Interviewer: The starting design is a nanobody: QVQLVESGGGSVQAGGSLRLSCAASGVLSDFDTIGWFRQAPGKQREFVAAIDPEDDSTYYADSVKGRFTITRDNAKNTMYLQMDSLKPEDTAVYYCNAHRSTSGGRLLRYWGQGTQVTVSS

Its target is an HTH arsR-type domain-containing protein from Actinomycetes, or possibly one domain of it: MTRDTGAHRAAAADADQPDIDEIRLDAVLQATADPIRRHMLAVLAERGEVTAAEMNLPVTRATGSYHCRILRQAGWTYTRVRGRERYLSLRREDLDELYPGLVDAVLAAERTEQTRPR

Predicted complex (target, then binder):
């Protein structure tokens, strides 16, 4: 925890973005087991690259950063930093190469979940 | 295809200095991030330092802040890591790295072969 956390977190993000051969199915699947993260994936699929702030998540900033880290470490998202902003995008081609159909299946399942009665 | 080649590694006593170089065959300014990682035997690869090639903003791991300085020379397409006040804990293979993502969501990440740094007490 530092006063210059934006620059520090950008450096840490570079360290924990997995190469494609470091992506593990367990982490990929576990990252989808949260409604906030599935919503984040849906926003990224629709809008492309956005900042975490632009996703307007109904959580604290700390909780949002946690969700961003889980998706990044699993290989779902790529994060780049420009200034103080962190831009997220889907690693769709990487995940489609490893697990054909998985990205689209998760997104389709999230759409169904949004419409189902409790 | 981008190739990265490190040089400048070696053995020094604690408190000493080394300067690592990373020469690139591709244009380093085309990447989102360029920087240095290190890996000691039996440990996971860890971030050391990075530089944003657009505005030369620098970023450092807490363990090296104040002792290491990353720079680049755009004309030579080379980046450098000046390592001062070296400690035995800095002993590792040091790798230079560059990465970006394509618009379709493919991570393009390139690693050098590594250069050994050994710091003896």
């Amino acid at each position: 925890m530092t006063r210059d956390t934006g620059a520090h977190r950008a450096a840490a993000a570079d360290a924990d973005q997995p190469d494609i051969d470091e992506i593990r199915l367990d982490a990929v699947l576990q990252a989808t087991a949260d409604p906030i993260r599935r919503h984040m994936l849906a926003v990224l699929a629709e809008r492309g690259e956005v900042t975490a702030a632009e996703m307007n998540l109904p959580v604290t900033r700390a909780t949002g950063s946690y969700h961003c880290r889980i998706l990044r470490q699993a290989g779902w998202t790529y994060t780049r930093v420009r200034g103080r902003e962190r831009y997220l995008s889907l690693r769709r081609e990487d995940l489609d190469e490893l697990y054909p159909g998985l990205v689209d299946a998760v997104l389709a399942a999230e759409r169904t979940e949004q419409t189902r009665p409790r | 295809q981008v190739q990265l080649v490190e040089s400048g590694g070696g053995s020094v006593q604690a408190g000493g200095s080394l300067r690592l170089s990373c020469a690139a065959s591709g244009v380093l300014s085309d990447f989102d991030t360029i920087g240095w990682f290190r890996q000691a035997p039996g440990k996971q690869r860890e971030f050391v330092a990075a530089i944003d090639p657009e505005d030369d903003s620098t970023y450092y791991a807490d363990s090296v802040k104040g002792r290491f300085t990353i720079t680049r020379d755009n004309a030579k397409n080379t980046m450098y890591l000046q390592m001062d006040s070296l400690k035995p804990e800095d002993t590792a293979v040091y790798y230079c790295n560059a990465h970006r993502s394509t618009s379709g969501g493919r991570l393009l990440r390139y690693w050098g072969q590594g250069t050994q740094v050994t710091v003896s007490s």

How does the nanobody sit?

Designer: All structures and binding outcomes here are computed, not measured. Numbering is sequential along each chain, with no antibody scheme. Framework residues F37 and F47 rest on the target helix carrying A11, D14 and A15. CDR1 and CDR2 reach the target's strand residues Y78, R80 and R82. CDR3 also meets target Y78, along with acidic D19, E93, D94 and E97. Each mutant is made from the best design so far, the incumbent.

Interviewer: What does G105Y do in CDR3?

Designer: G105 makes backbone-to-backbone hydrogen bonds with target R92, E93 and D94. The edit is predicted to impair binding severely. Tyrosine lies against target S89, L90 and R91, but only the R92 bond survives. Its bulk probably displaces the loop.

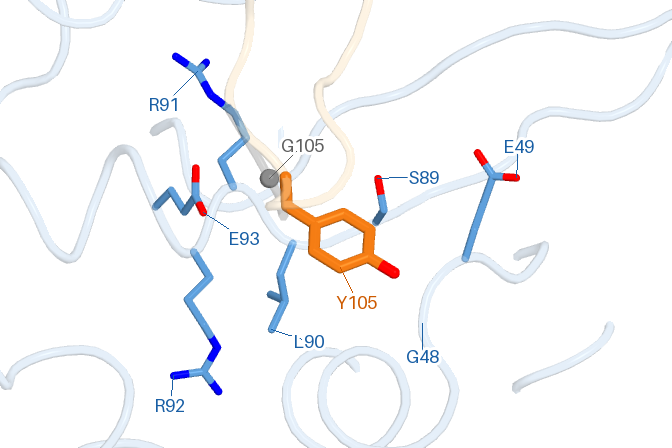
G105Y near target S89 to E93, with the old side chain gray, the new one orange and target residues blue. The close-ups each come from a single predicted structure, whose polar contacts are dashed; the description keeps to bonds found in a majority of the models.

Interviewer: And G105S, at the same backbone contact?

Designer: It scores below the incumbent. Serine keeps the bonds to target R92 and E93 but loses D94, suggesting that even a small side chain disturbs the fit.

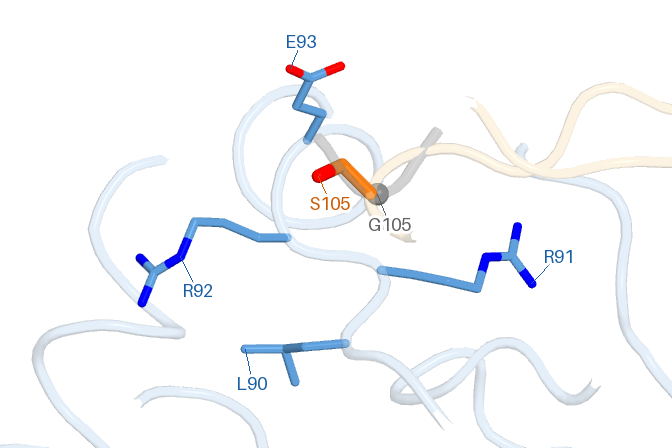
G105S beside target L90 to E93.

Interviewer: What about T33L in CDR1?

Designer: T33 rests against target D14. The mutant comes out ahead in the prediction and becomes the incumbent. Leucine only grazes D14, while binder D52 gains contact with target R82. The benefit may be indirect, as leucine's own contacts don't explain it.

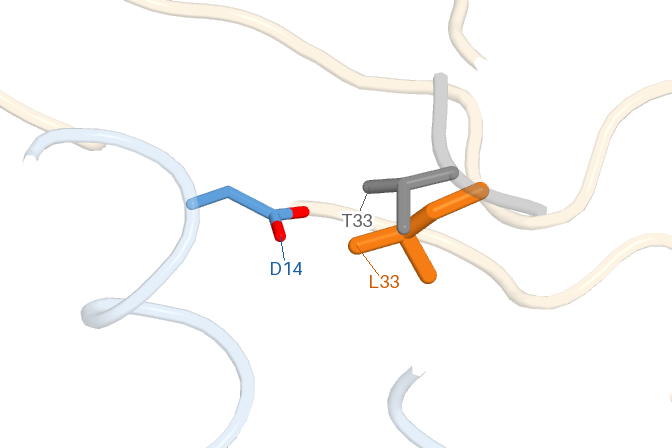
T33L beside target D14.

Interviewer: How does D52Y fare in CDR2?

Designer: D52 forms a salt bridge with target R82. The mutant scores level with the incumbent and isn't kept. Tyrosine meets target A11 and V81 and hydrogen-bonds to D14, perhaps just repaying the lost bridge.

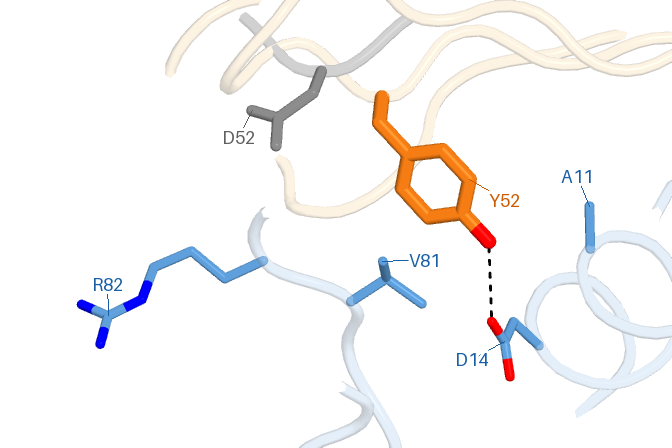
D52Y among target A11, D14, V81 and R82.

Interviewer: And D55I together with S101G?

Designer: D55 in CDR2 brushes target R82, and S101 in CDR3 leans on target Y78. The pair is expected to enhance affinity, and both edits carry forward. Isoleucine settles against R82, while the glycine backbone hydrogen-bonds to Y78. Either could account for the gain.

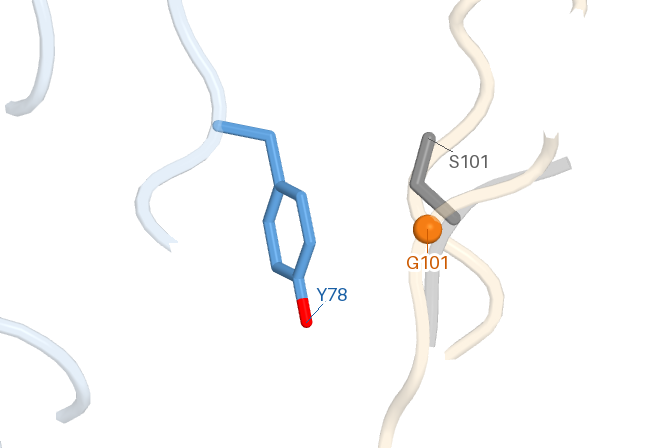
S101G beside target Y78.

Interviewer: What happens with D32I in CDR1?

Designer: D32 hydrogen-bonds to target Y78 and touches R80. The edit is expected to hurt badly. Isoleucine retains the R80 contact, but its side chain cannot hydrogen-bond, which probably matters. Binder F47 also loses its packing against target A11, as do binder D52 and E54 against target R82.

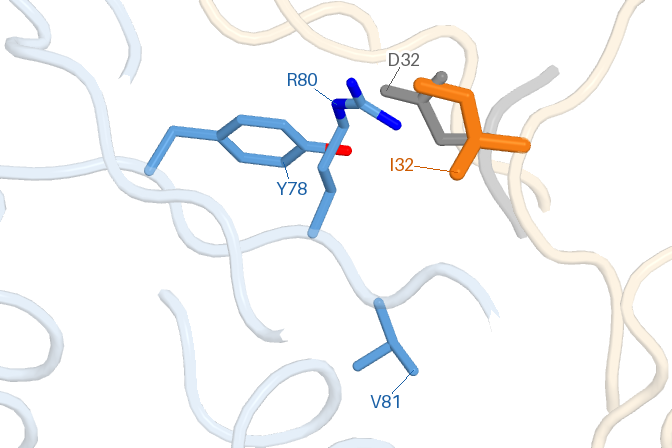
D32I near target Y78, R80 and V81.

Interviewer: And E54L in CDR2?

Designer: E54 lies against target R82 and forms a salt bridge with it. Predicted affinity is about unchanged, so the incumbent stays. Leucine preserves the packing, suggesting that this charge pair is dispensable.

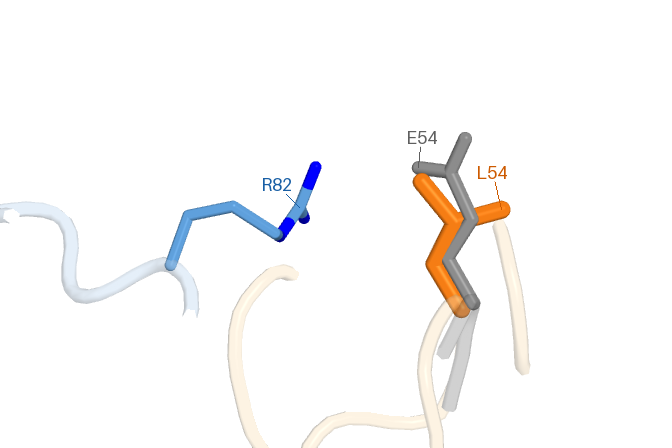
E54L beside target R82.

Interviewer: What about T58L with R100Y?

Designer: T58 in CDR2 has no consistent target contact, and R100 in CDR3 hardly reaches target Y78. The prediction is a tie, and neither edit is kept. Leucine merely skims target D4, and tyrosine Y78, so both positions seem peripheral.

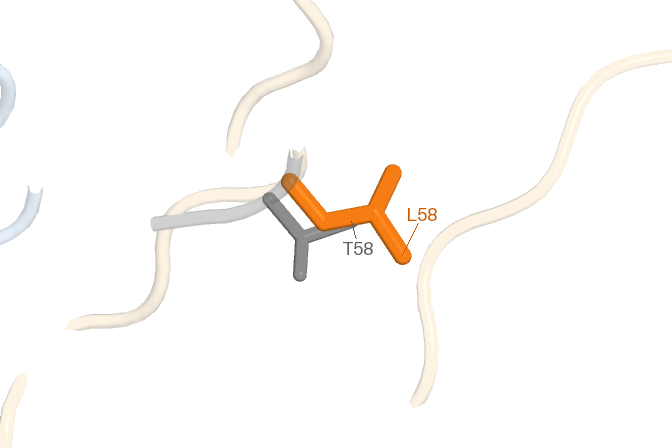
T58L, with no target residue close enough to draw.

Interviewer: How does D32N compare?

Designer: It replaces the aspartate bonded to target Y78 and scores about even, leaving the incumbent in place. Asparagine keeps that hydrogen bond and adds one to the backbone of target V81, though binder G101 loses its own to Y78. Set beside isoleucine, this suggests that hydrogen bonding matters more here than charge.

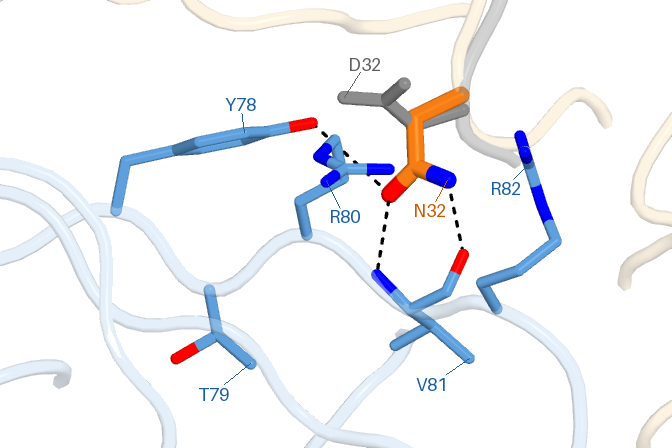
D32N alongside target Y78 to R82.

Interviewer: What does G104E do in CDR3?

Designer: G104 bonds backbone to backbone with target E93. The edit is expected to make little difference and is set aside. Glutamate keeps that bond, which presumably needs no particular side chain.

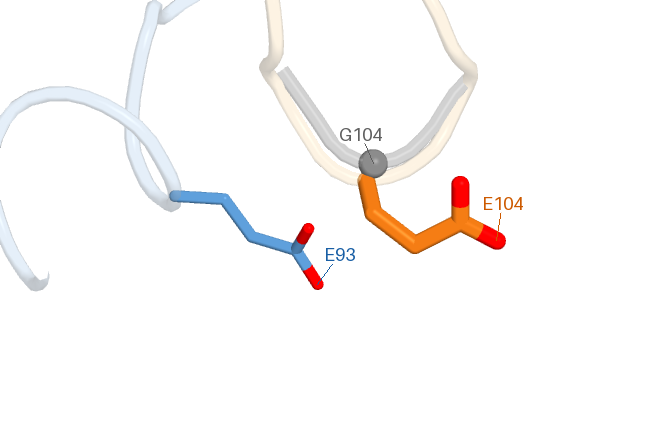
G104E beside target E93.

Interviewer: And G104N, replacing the same glycine?

Designer: It also scores level, so glycine stays. The bond to target E93 persists despite some shifted contacts elsewhere. Position 104 appears to have more room than 105.

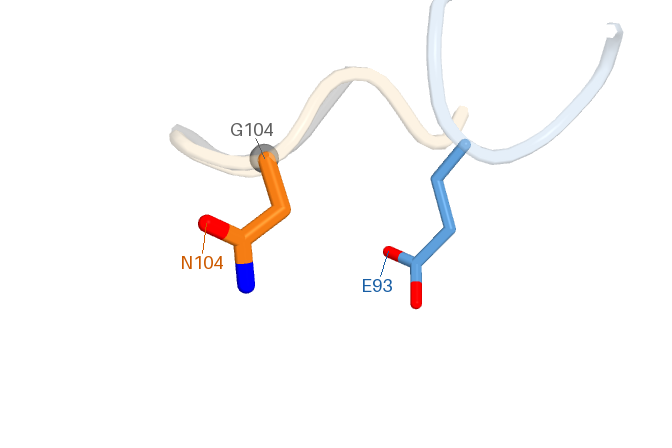
G104N beside target E93.

Interviewer: What about R106N with L107R?

Designer: In CDR3, R106 lies against target E93 and D94, and L107 against target Y78 and R91. The mutant comes out far behind in the prediction. Asparagine hydrogen-bonds to D94, and the new arginine forms salt bridges with target D14 and D19 but sits near positively charged R91. Binder G105 also loses its bond to target R92. Repulsion or the removal of R106 could outweigh the new bridges.

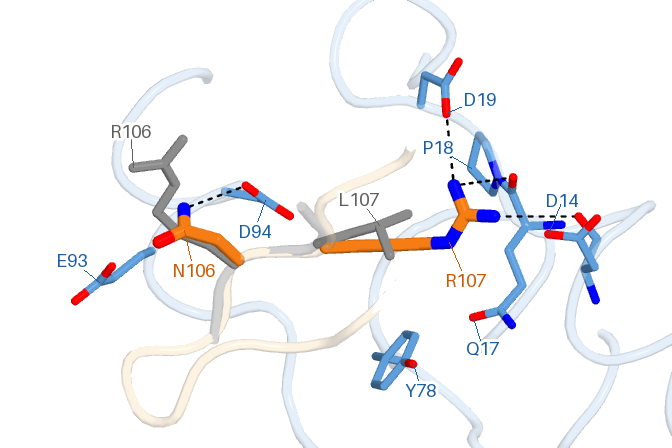
R106N and L107R near target D14, D19, Y78, E93 and D94.

Interviewer: What does D52Y do now that the incumbent has I55 and G101?

Designer: D52 still pairs with target R82. This time the edit is predicted to improve binding, and it joins the incumbent. Tyrosine again meets target A11 and V81, and now packs against D14 as well as hydrogen-bonding to it. Binder D32 gains a salt bridge with target R80, and binder L33 and F37 reach target A15 and D16 respectively, although binder E54 and I55 release R82. The value of an edit apparently depends on its surroundings.

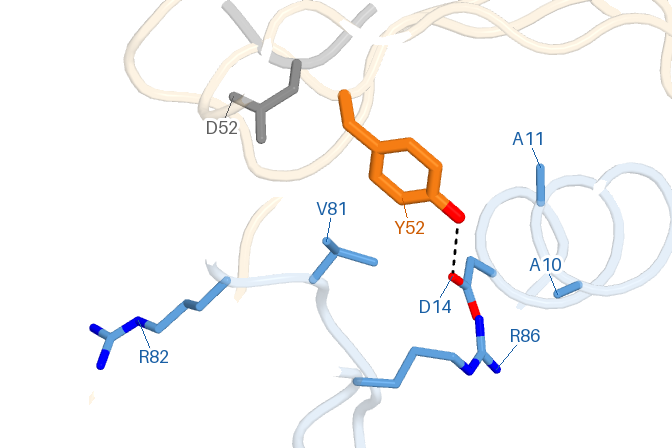
D52Y among target A10, A11, D14, V81, R82 and R86.

Interviewer: And H99R with G104N?

Designer: H99 in CDR3 nestles against target A15 and Y78, while G104 bonds to target E93. The pair is expected to reduce affinity sharply. Arginine keeps Y78 and bonds to the backbone of target D14 but leaves A15, and binder F37 and R45 lose target D16. Asparagine holds on to E93. Since G104N alone is neutral in an earlier incumbent, the long arginine is the likelier cause.

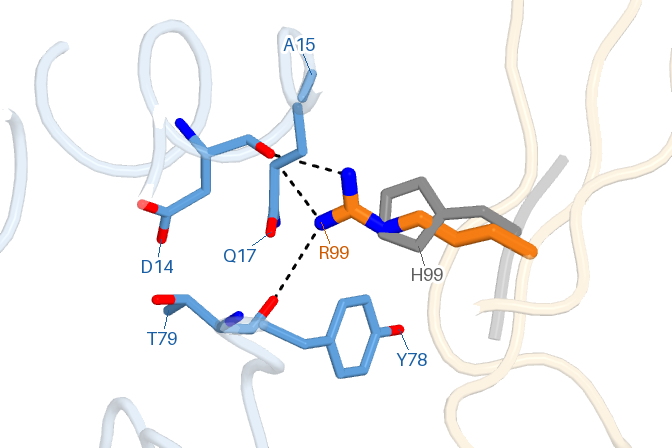
H99R near target D14, A15, Q17 and Y78.

Interviewer: How about R109D in CDR3?

Designer: R109 forms salt bridges with target D16 and D19 and hydrogen-bonds to the backbones of A15 and Q17. The mutant scores far below the incumbent and cannot be reliably placed on the target. The acidic loop would plausibly repel an aspartate.

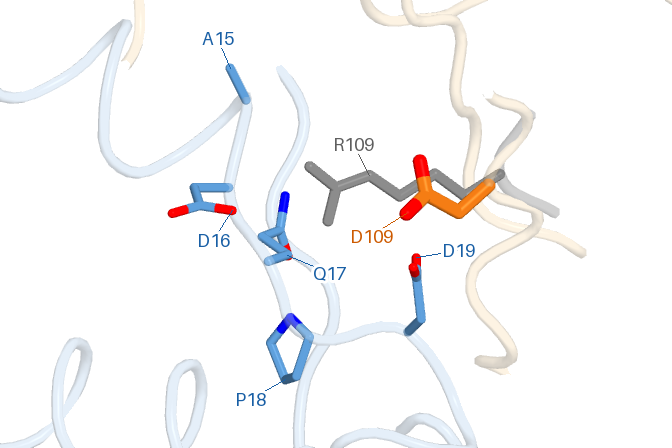
R109D laid onto the earlier design's pose, near target A15 to D19.

Interviewer: What about L33T with L107Y?

Designer: L33 now touches target D14 and A15, and L107 touches target Q17, Y78 and R91. Together the edits are predicted to impair binding greatly. Threonine hydrogen-bonds to D14 but gives up A15. Tyrosine extends to target P18 and D19, while binder F37 and R45 lose target D16. Undoing T33L may contribute, as may crowding by the ring.

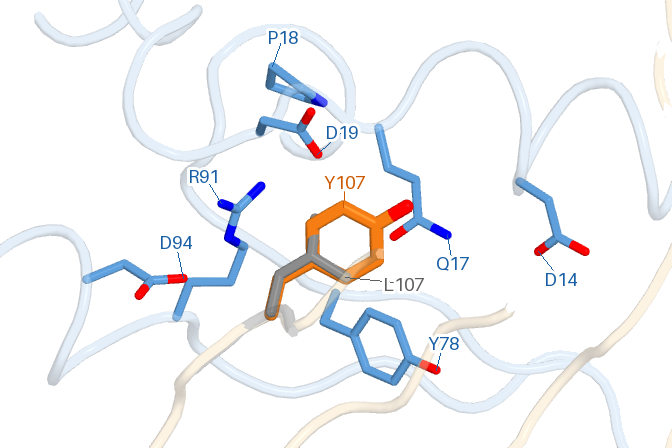
L107Y among target Q17, P18, D19, Y78 and R91.

Interviewer: And D32K with Y59L?

Designer: D32 engages target Y78 and R80, and Y59 in CDR2 covers target A7 and A11. The pair is expected to hurt severely, and no trustworthy binding arrangement emerges. Lysine could be repelled by R80, and leucine may cover the helix less well, but the effects can't be separated.

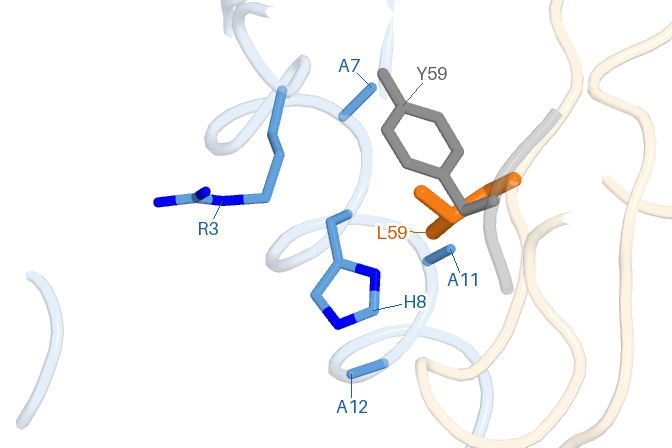
Y59L near target A7, H8, A11 and A12.

Interviewer: How does L33V with Y59F fare?

Designer: Both sit on the target helix, L33 at D14 and A15, and Y59 at A7 and A11. The mutant comes out behind in the prediction. Valine retains only A15, phenylalanine shifts to target A10, and binder Y52 loses its hydrogen bond to D14. Trimming either side chain might loosen the fit.

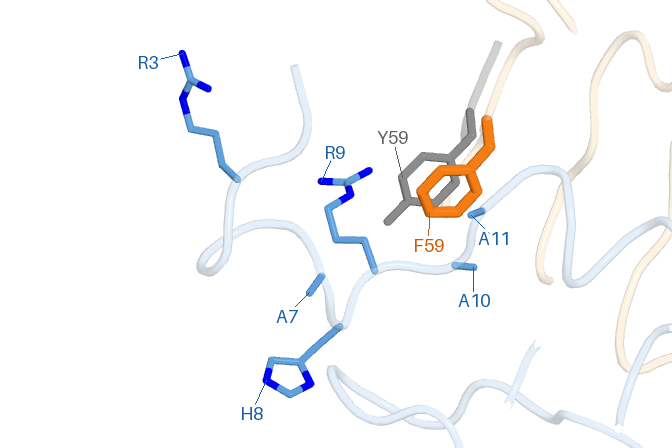
Y59F alongside target A7 to A11.

Interviewer: And G104S?

Designer: G104 still has its backbone bond to target E93. Predicted binding is essentially the same, so the incumbent stands. Serine keeps that bond and adds another to E93, with no evident benefit at this seemingly tolerant position.

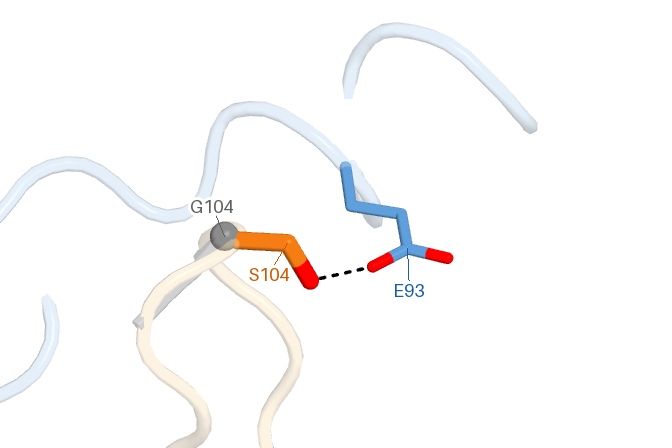
G104S beside target E93.

Interviewer: Which design is best overall?

Designer: The one carrying T33L, D52Y, D55I and S101G, which comes out far ahead of the start in the prediction, with a confidently modelled interface: QVQLVESGGGSVQAGGSLRLSCAASGVLSDFDLIGWFRQAPGKQREFVAAIYPEIDSTYYADSVKGRFTITRDNAKNTMYLQMDSLKPEDTAVYYCNAHRGTSGGRLLRYWGQGTQVTVSS

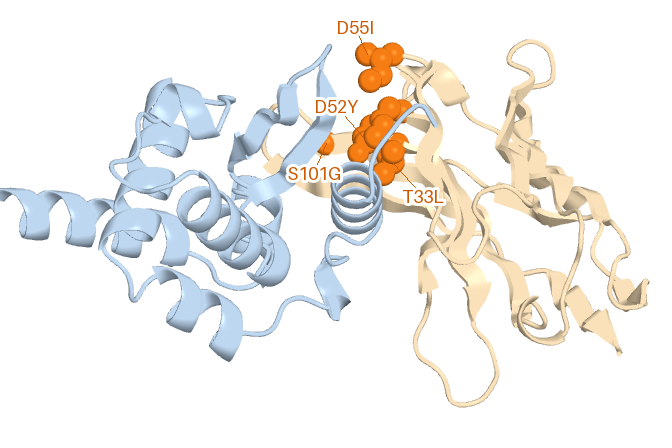
The whole final complex, with the target pale blue, the binder pale orange and side chains that differ from the start as orange spheres.

Interviewer: What does this target want from a binder?

Designer: The predictions favor a CDR3 that fits closely and complements the target's acidic patches. That means glycine at 105 for backbone pairing with target R92 to D94, and arginine at 109 facing target D16 and D19. They also favor keeping H99 and L107 against target Y78, and R106 by target E93, D94 and E97, though that evidence comes from paired edits.

Along the target's A7 to A15 helix, they favor hydrophobic and aromatic cover from L33, Y52 and probably Y59, beside the unedited F37 and F47. Binder position 32 suits a hydrogen-bonding partner for target Y78, either aspartate or asparagine. I55 and G101 are supported only as a pair, and Y52 is expected to help only once they are present. Binder positions 54, 58, 100 and 104 tolerate the edits tried.

The predictions disfavor a side chain at 105, negative charge at 109 and a purely hydrophobic residue at 32. Less certainly, they argue against lysine at 32, arginine at 99 and larger residues at 107, even where those add contacts.